# Review of a minibinder series against a DUF960 domain-containing protein

The starting design is a 67-residue minibinder whose first strand pairs with a strand of the target, a DUF960 domain-containing protein. All structures and binding outcomes here are computed predictions, with nothing measured.

Target sequence: MFDVNQNRFVTKAVQNIIPLELQQFLWLIIDCRKAAGDRLDYFQVFELRSDHEHQFVCNTQVSPPLQLEYKFTLNSKEVINCNVWLLDNGEYTTMLLPSDY

Starting design: NNTITITYSEFLRILRRLREKFLESDSDIVKVTIETENGQKIPIAMEREAFKRLAREYGELPDWEVR

Co-folded model of the target and the binder:
Amino acid sequence: MFDVNQNRFVTKAVQNIIPLELQQFLWLIIDCRKAAGDRLDYFQVFELRSDHEHQFVCNTQVSPPLQLEYKFTLNSKEVINCNVWLLDNGEYTTMLLPSDY
Amino acid sequence: NNTITITYSEFLRILRRLREKFLESDSDIVKVTIETENGQKIPIAMEREAFKRLAREYGELPDWEVR
């Protein structure tokens, strides 16, 4: 699940809306969890919320149930309040918005 | 409390610490513990090839339209 050798794609919507450092942070979360031996669901949900000083990232998965929240200090030029998904279909991994599905 | 607070400078320090650890070791996986500015200790594990990909793809603008 989320094998390092799989190709990774981001949708046009993600590329246009999600800052690059946040994209890198989402991948880092999953890569670190995998290396730590966590059981990864094929479907990872990230809830992004901002209070204009901090960016919050809440990572959840269904099986096994897990919820981790990160507070990330961001230079807030824009408010990022949306959900981002990582989906592993066995051949590649995609970062996408729910509207992309 | 399940909240981990990471500043941007701490994020960069994590990346630097991982790079240093990979340079010192031939292991495919490294483990480090990062102490944040507020004293929280965060254990981090990372795969070498995953780190190289992240550094390559996000050290400059990523070109996700090219495989």

Binder Ile4 and Ile6 make backbone hydrogen bonds along target Glu69, Lys71 and Thr73. Binder Phe11 rests against target Gln24, Phe25, Leu28 and Phe72. The binder's third strand and second helix cover more of the target helix, and its Arg53 reaches the target's N-terminal loop. Each trial modifies the incumbent, the best design so far.

1. Serine in place of Arg53, with phenylalanine in place of Leu54, gives a predicted loss in binding relative to the incumbent. Serine gives up arginine's hydrogen bonds to the backbone of target Val4 and Gln6, while position 54 shifts from target Leu28 to Gln24. Either change could be responsible.

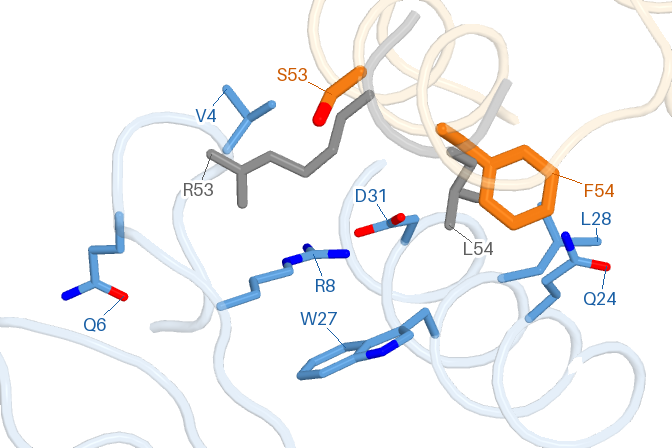
Phe54 and Ser53 near target Val4, Gln6, Gln24 and Leu28, with old side chains gray, new ones orange and target residues blue. Dashes in these pictures mark polar contacts in a single prediction; the description keeps to bonds found in a majority of the models.

2. The binder with leucine in place of Ile6 and phenylalanine in place of Ile29 is predicted to underperform the incumbent badly. Ile6 lies against target Phe25, whereas Ile29 only grazes target Ala35. The variant has no reliable pose, perhaps partly because leucine suits a strand less well than β-branched isoleucine.

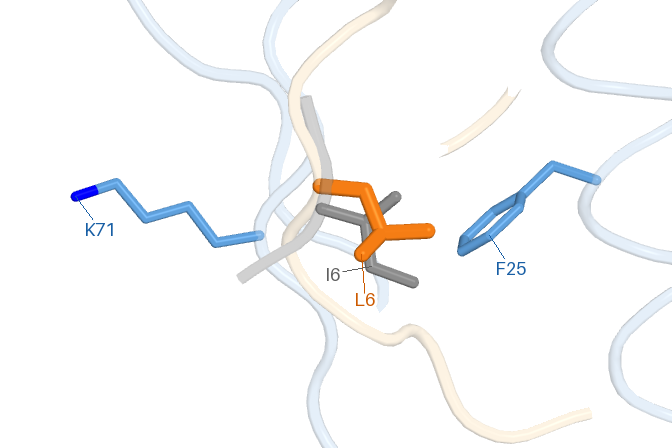
Leu6, laid onto the incumbent's pose, near target Phe25 and Lys71.

3. With isoleucine in place of Thr5 and leucine in place of Ile6, the modelled interaction is greatly weakened. The original residues meet target Lys71 and Phe25, respectively, but their replacements cannot be placed confidently. Leu6, shared with the previous trial, is the likelier cause.

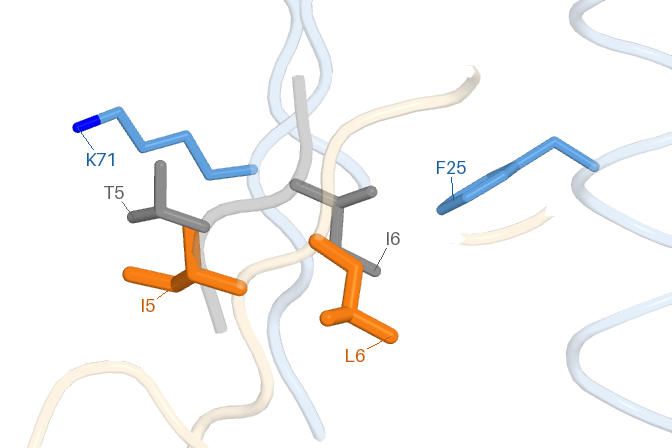
Leu6 and Ile5 with target Phe25 and Lys71.

4. Glutamate in place of Thr5, with leucine in place of Tyr58, is predicted to benefit binding. Glu5 adds a salt bridge to target Lys71, and binder Thr3 settles against target Glu69, Tyr70 and Lys71. Leu58 still touches target Gln24 but lacks tyrosine's hydrogen bonds to target Gln23 and Trp27. The charge pair may outweigh that loss, though neither substitution is isolated. Both are carried forward.

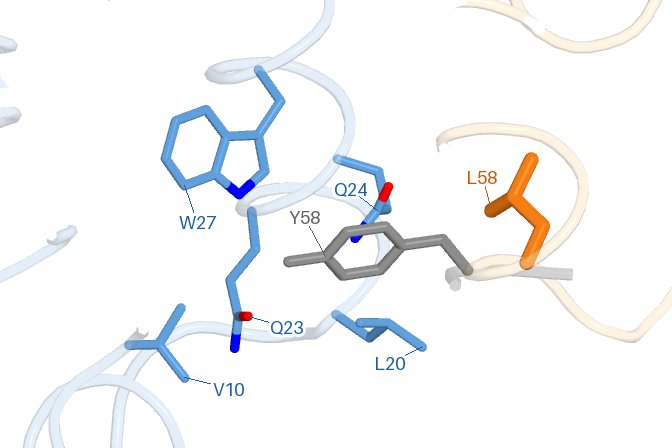
Leu58 near target Gln23, Gln24 and Trp27.

5. For asparagine in place of Thr3 and aspartate in place of Arg53, the result is a large predicted loss, with no dependable pose. Thr3 hydrogen-bonds to target Glu69, and Arg53 to the target's loop backbone, a role that short, acidic aspartate is unlikely to fill.

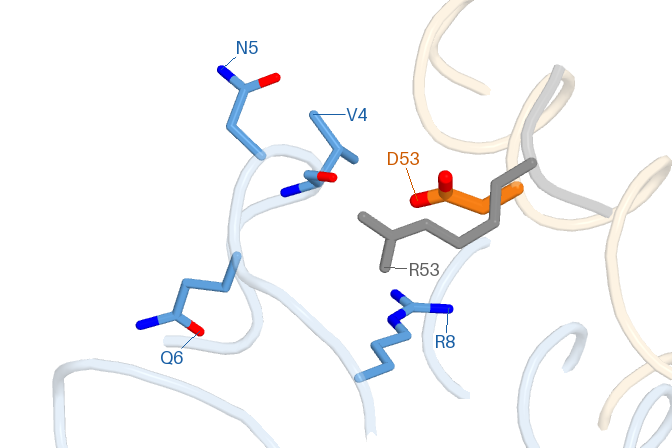
Asp53, laid onto the incumbent's pose, near target Val4, Gln6 and Arg8.

6. The binder with phenylalanine in place of Ile4 and leucine in place of Phe11 is expected to bind less well. Phe4 keeps the strand pairing, although binder Thr3 loses its packing. Leu11 merely brushes target Leu28, suggesting that it underfills the hydrophobic patch the ring covered.

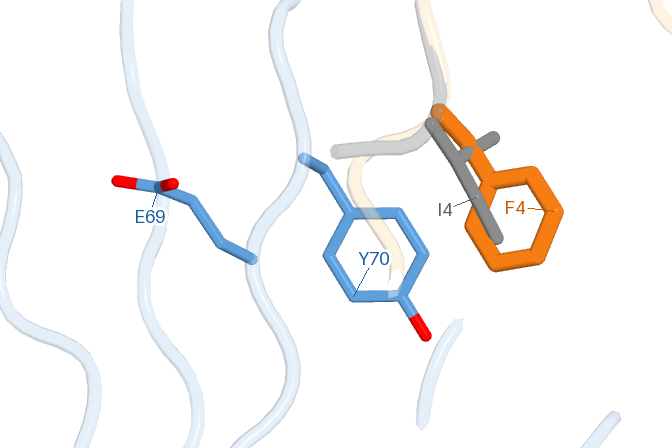
Phe4 beside target Glu69 and Tyr70.

7. With methionine in place of Ile6 and phenylalanine in place of Glu49, the computed interaction is weakened. Met6 retains the backbone bonds and contact with target Phe72 but loses target Phe25. That is a plausible cause, since position 49 still meets target Val4.

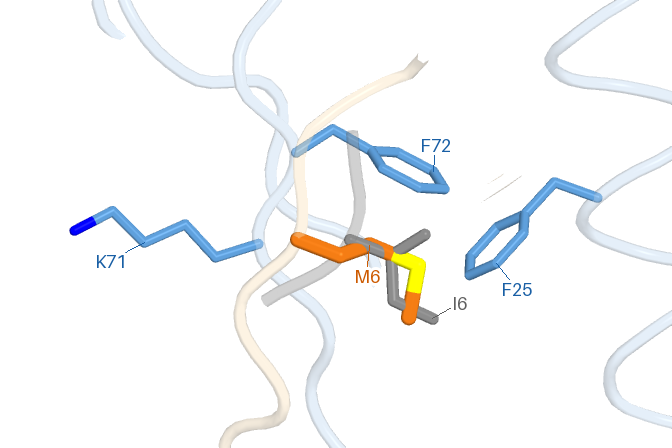
Met6 with target Phe25, Lys71 and Phe72.

8. Proline in place of Asn2, with threonine in place of Glu5, is predicted to be about neutral, and the incumbent stays. Position 2 loses a marginal contact with target Glu69, and Thr5 touches target Lys71 without a salt bridge. Either the bridge contributes little or proline offsets its loss.

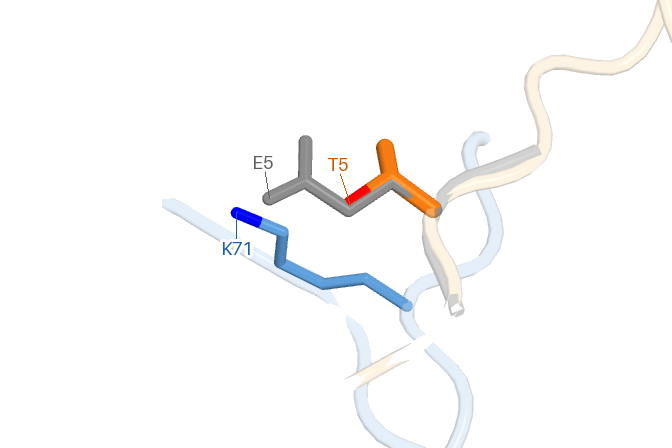
Thr5 beside target Lys71.

9. Serine in place of Phe11, with glutamine in place of Met46, brings a large predicted loss and no trustworthy pose. Phe11 covers target Phe25, Leu28 and Phe72, and Met46 lies against target Asp31. Polar replacements probably sacrifice hydrophobic packing.

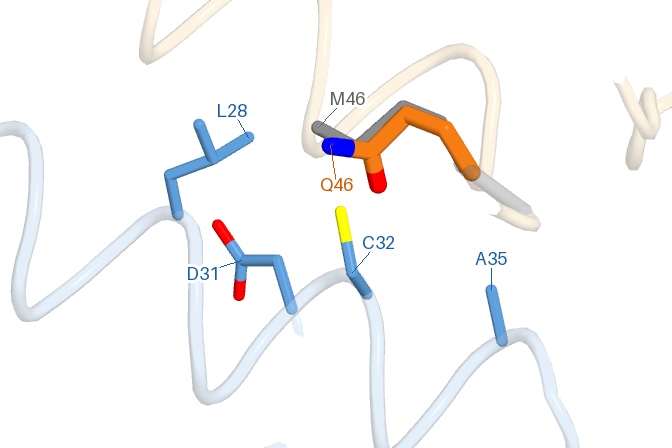
Gln46 with target Leu28, Asp31, Cys32 and Ala35.

10. The binder with proline in place of Asn2 and glutamate in place of Arg17 is predicted to outbind the incumbent. Their own contacts do not explain this: position 2 still grazes target Glu69, and position 17 makes no lasting contact. Binder Asn1 gains a hydrogen bond to the backbone of target Gln67, possibly because proline stiffens the terminus. Both substitutions are carried forward.

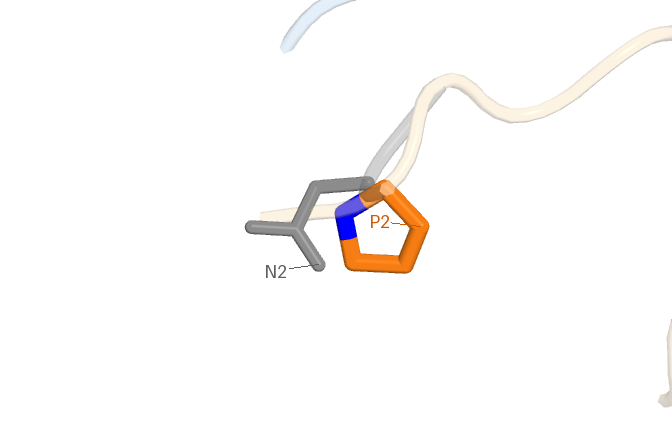
Pro2, with no target residue close enough to draw.

11. With aspartate in place of Glu47 and threonine in place of Ala50, the modelled interaction is much weaker and the pose uncertain. Glu47 spans target Val4 and Ala35, and Ala50 sits against target Asp31. Aspartate may fall short, or threonine may crowd the helix.

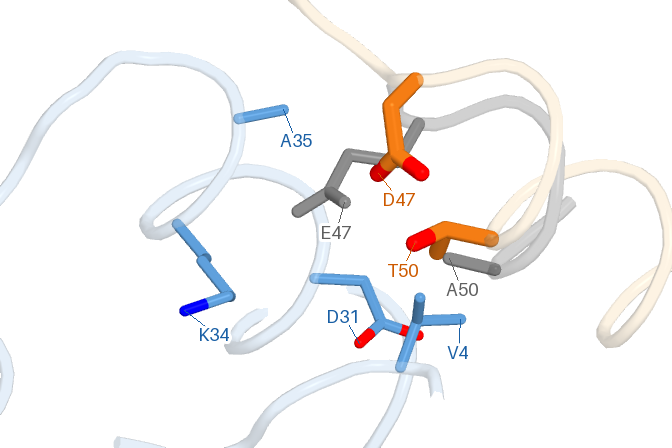
Asp47 and Thr50 with target Val4, Asp31 and Ala35.

12. Methionine in place of Ile44, with isoleucine in place of Glu49, is predicted to be roughly neutral, and neither is kept. Position 44 trades a faint touch on target Cys32 for packing against Leu28, while Ile49 still meets target Val4. Both sites appear to allow some variation.

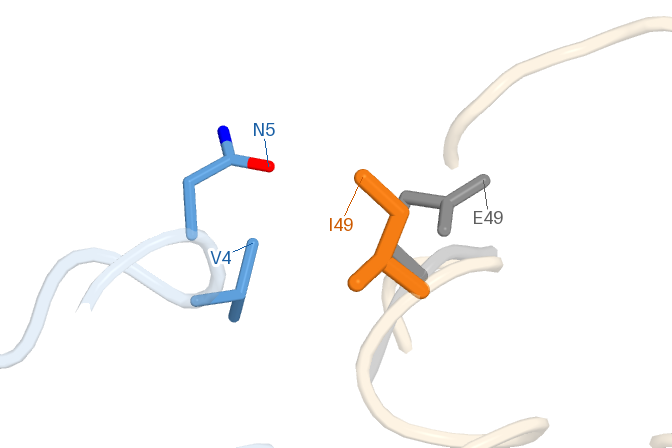
Ile49 near target Val4 and Asn5.

13. For aspartate in place of Tyr8 and leucine in place of Glu47, the result is a large predicted loss. Asp8 forfeits packing with target Glu21 and Asn75 and a backbone bond to target Thr73. Leu47 leaves target Val4 and scarcely reaches Ala35, so two separate regions loosen.

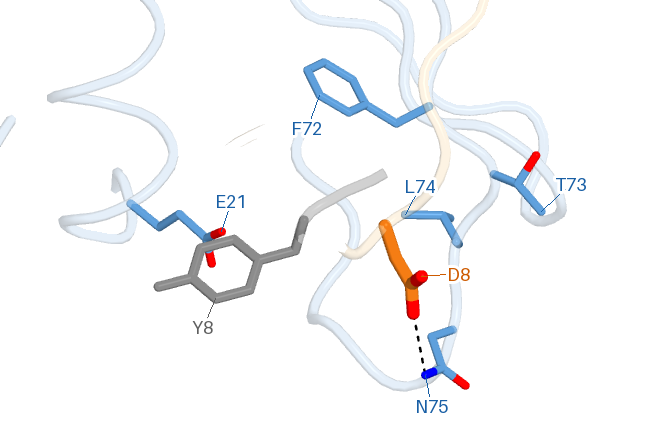
Asp8 with target Glu21, Thr73 and Asn75.

14. The binder with glutamine in place of Glu47 and leucine in place of Arg53 falls far below the incumbent in predicted binding, with no reliable pose. Both original residues contact target Val4. Leucine's side chain cannot hydrogen-bond, which may release that loop.

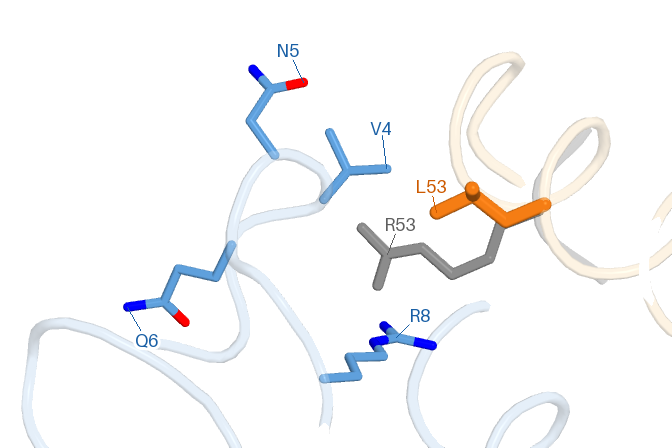
Leu53, laid onto the incumbent's pose, near target Val4, Gln6 and Arg8.

15. With isoleucine in place of Glu5 and phenylalanine in place of Tyr8, the computed interaction is weakened. Phe8 preserves tyrosine's contacts, whereas Ile5 loses the salt bridge to target Lys71. The lost charge may be responsible, but the missing hydroxyl cannot be excluded.

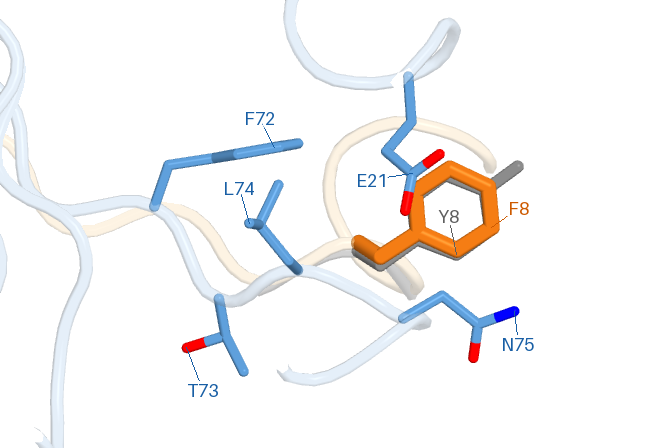
Phe8 with target Glu21, Thr73 and Asn75.

16. Histidine in place of Ile4, with isoleucine in place of Ala45, is predicted to be strongly detrimental. His4 loses the backbone bond to target Glu69. Ile45 still meets target Ala35 and Ala36, but binder Glu47 parts from target Val4. A frayed strand and added bulk could both contribute.

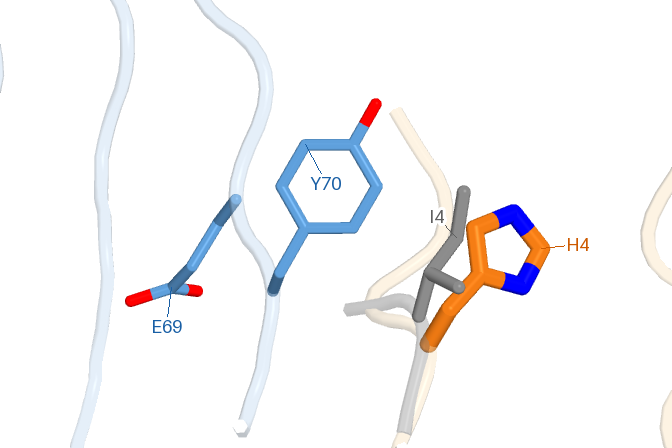
His4 beside target Glu69 and Tyr70.

17. Isoleucine in place of Ala50, with histidine in place of Glu57, gives a large predicted loss and an unresolved pose. The original residues touch target Asp31 and Gln24, respectively. As with threonine earlier, position 50 may lack room for a branched side chain.

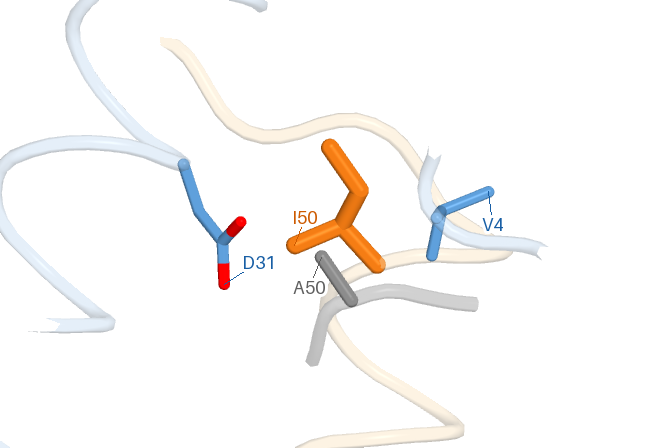
Ile50 with target Val4 and Asp31.

18. The binder with histidine in place of Ile6 and aspartate in place of Glu49 is expected to bind far less well, and cannot be placed confidently. Glu49 touches only target Val4, while Ile6 meets target Phe25 and Phe72, a nonpolar surface that probably suits histidine poorly.

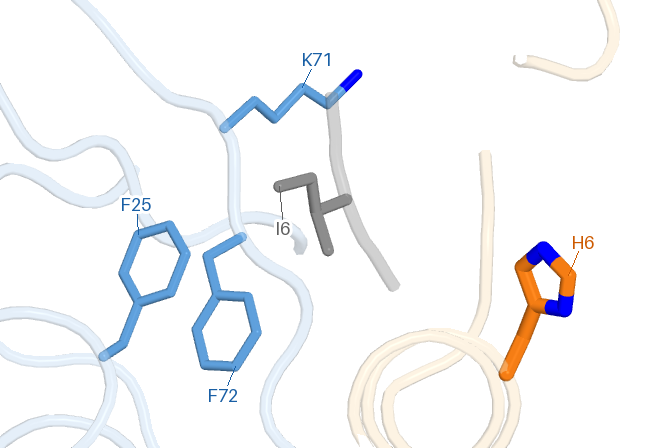
His6, laid onto the incumbent's pose, near target Phe25, Lys71 and Phe72.

19. With arginine in place of Ala50 and methionine in place of Arg53, the modelled interaction is greatly weakened. Met53 loses the loop hydrogen bonds. Arg50 makes its own, to the backbone of target Asp3 and Gln6, but these apparently do not compensate, perhaps because it brings bulk to a tight site near positively charged target Arg8.

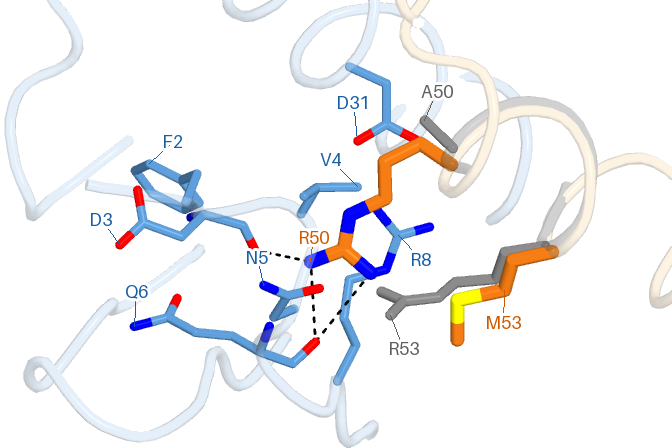
Arg50 and Met53 with target Asp3, Val4, Gln6, Arg8 and Asp31.

The best design is that of trial 10, carrying Pro2, Glu5, Glu17 and Leu58. It has a confidently modelled interface and is predicted to bind far better than the starting design.

Final sequence: NPTIEITYSEFLRILRELREKFLESDSDIVKVTIETENGQKIPIAMEREAFKRLARELGELPDWEVR

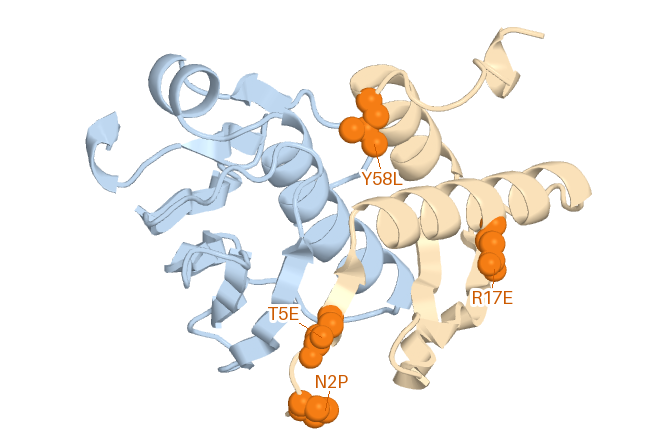
The final complex, with the target pale blue, the binder pale orange and side chains that differ from the start as orange spheres.

Because substitutions come in pairs, preferences at single positions are inferences. The predictions favor a binder strand paired along target Glu69 to Thr73, with isoleucine at positions 4 and 6 and, less certainly, glutamate at 5 facing target Lys71. They favor aromatic rings at binder positions 8 and 11, the latter covering target Phe25, Leu28 and Phe72. Toward the target's helix and N-terminal loop, they favor small binder residues at 50 and perhaps 45, glutamate at 47, and arginine at 53 to hydrogen-bond with the target backbone. Binder positions 44, 49 and 58 appear more flexible. The changes to avoid are polar side chains at 4, 6 or 11, even conservative swaps at 6, bulk at 50, and replacement of Glu47 or Arg53.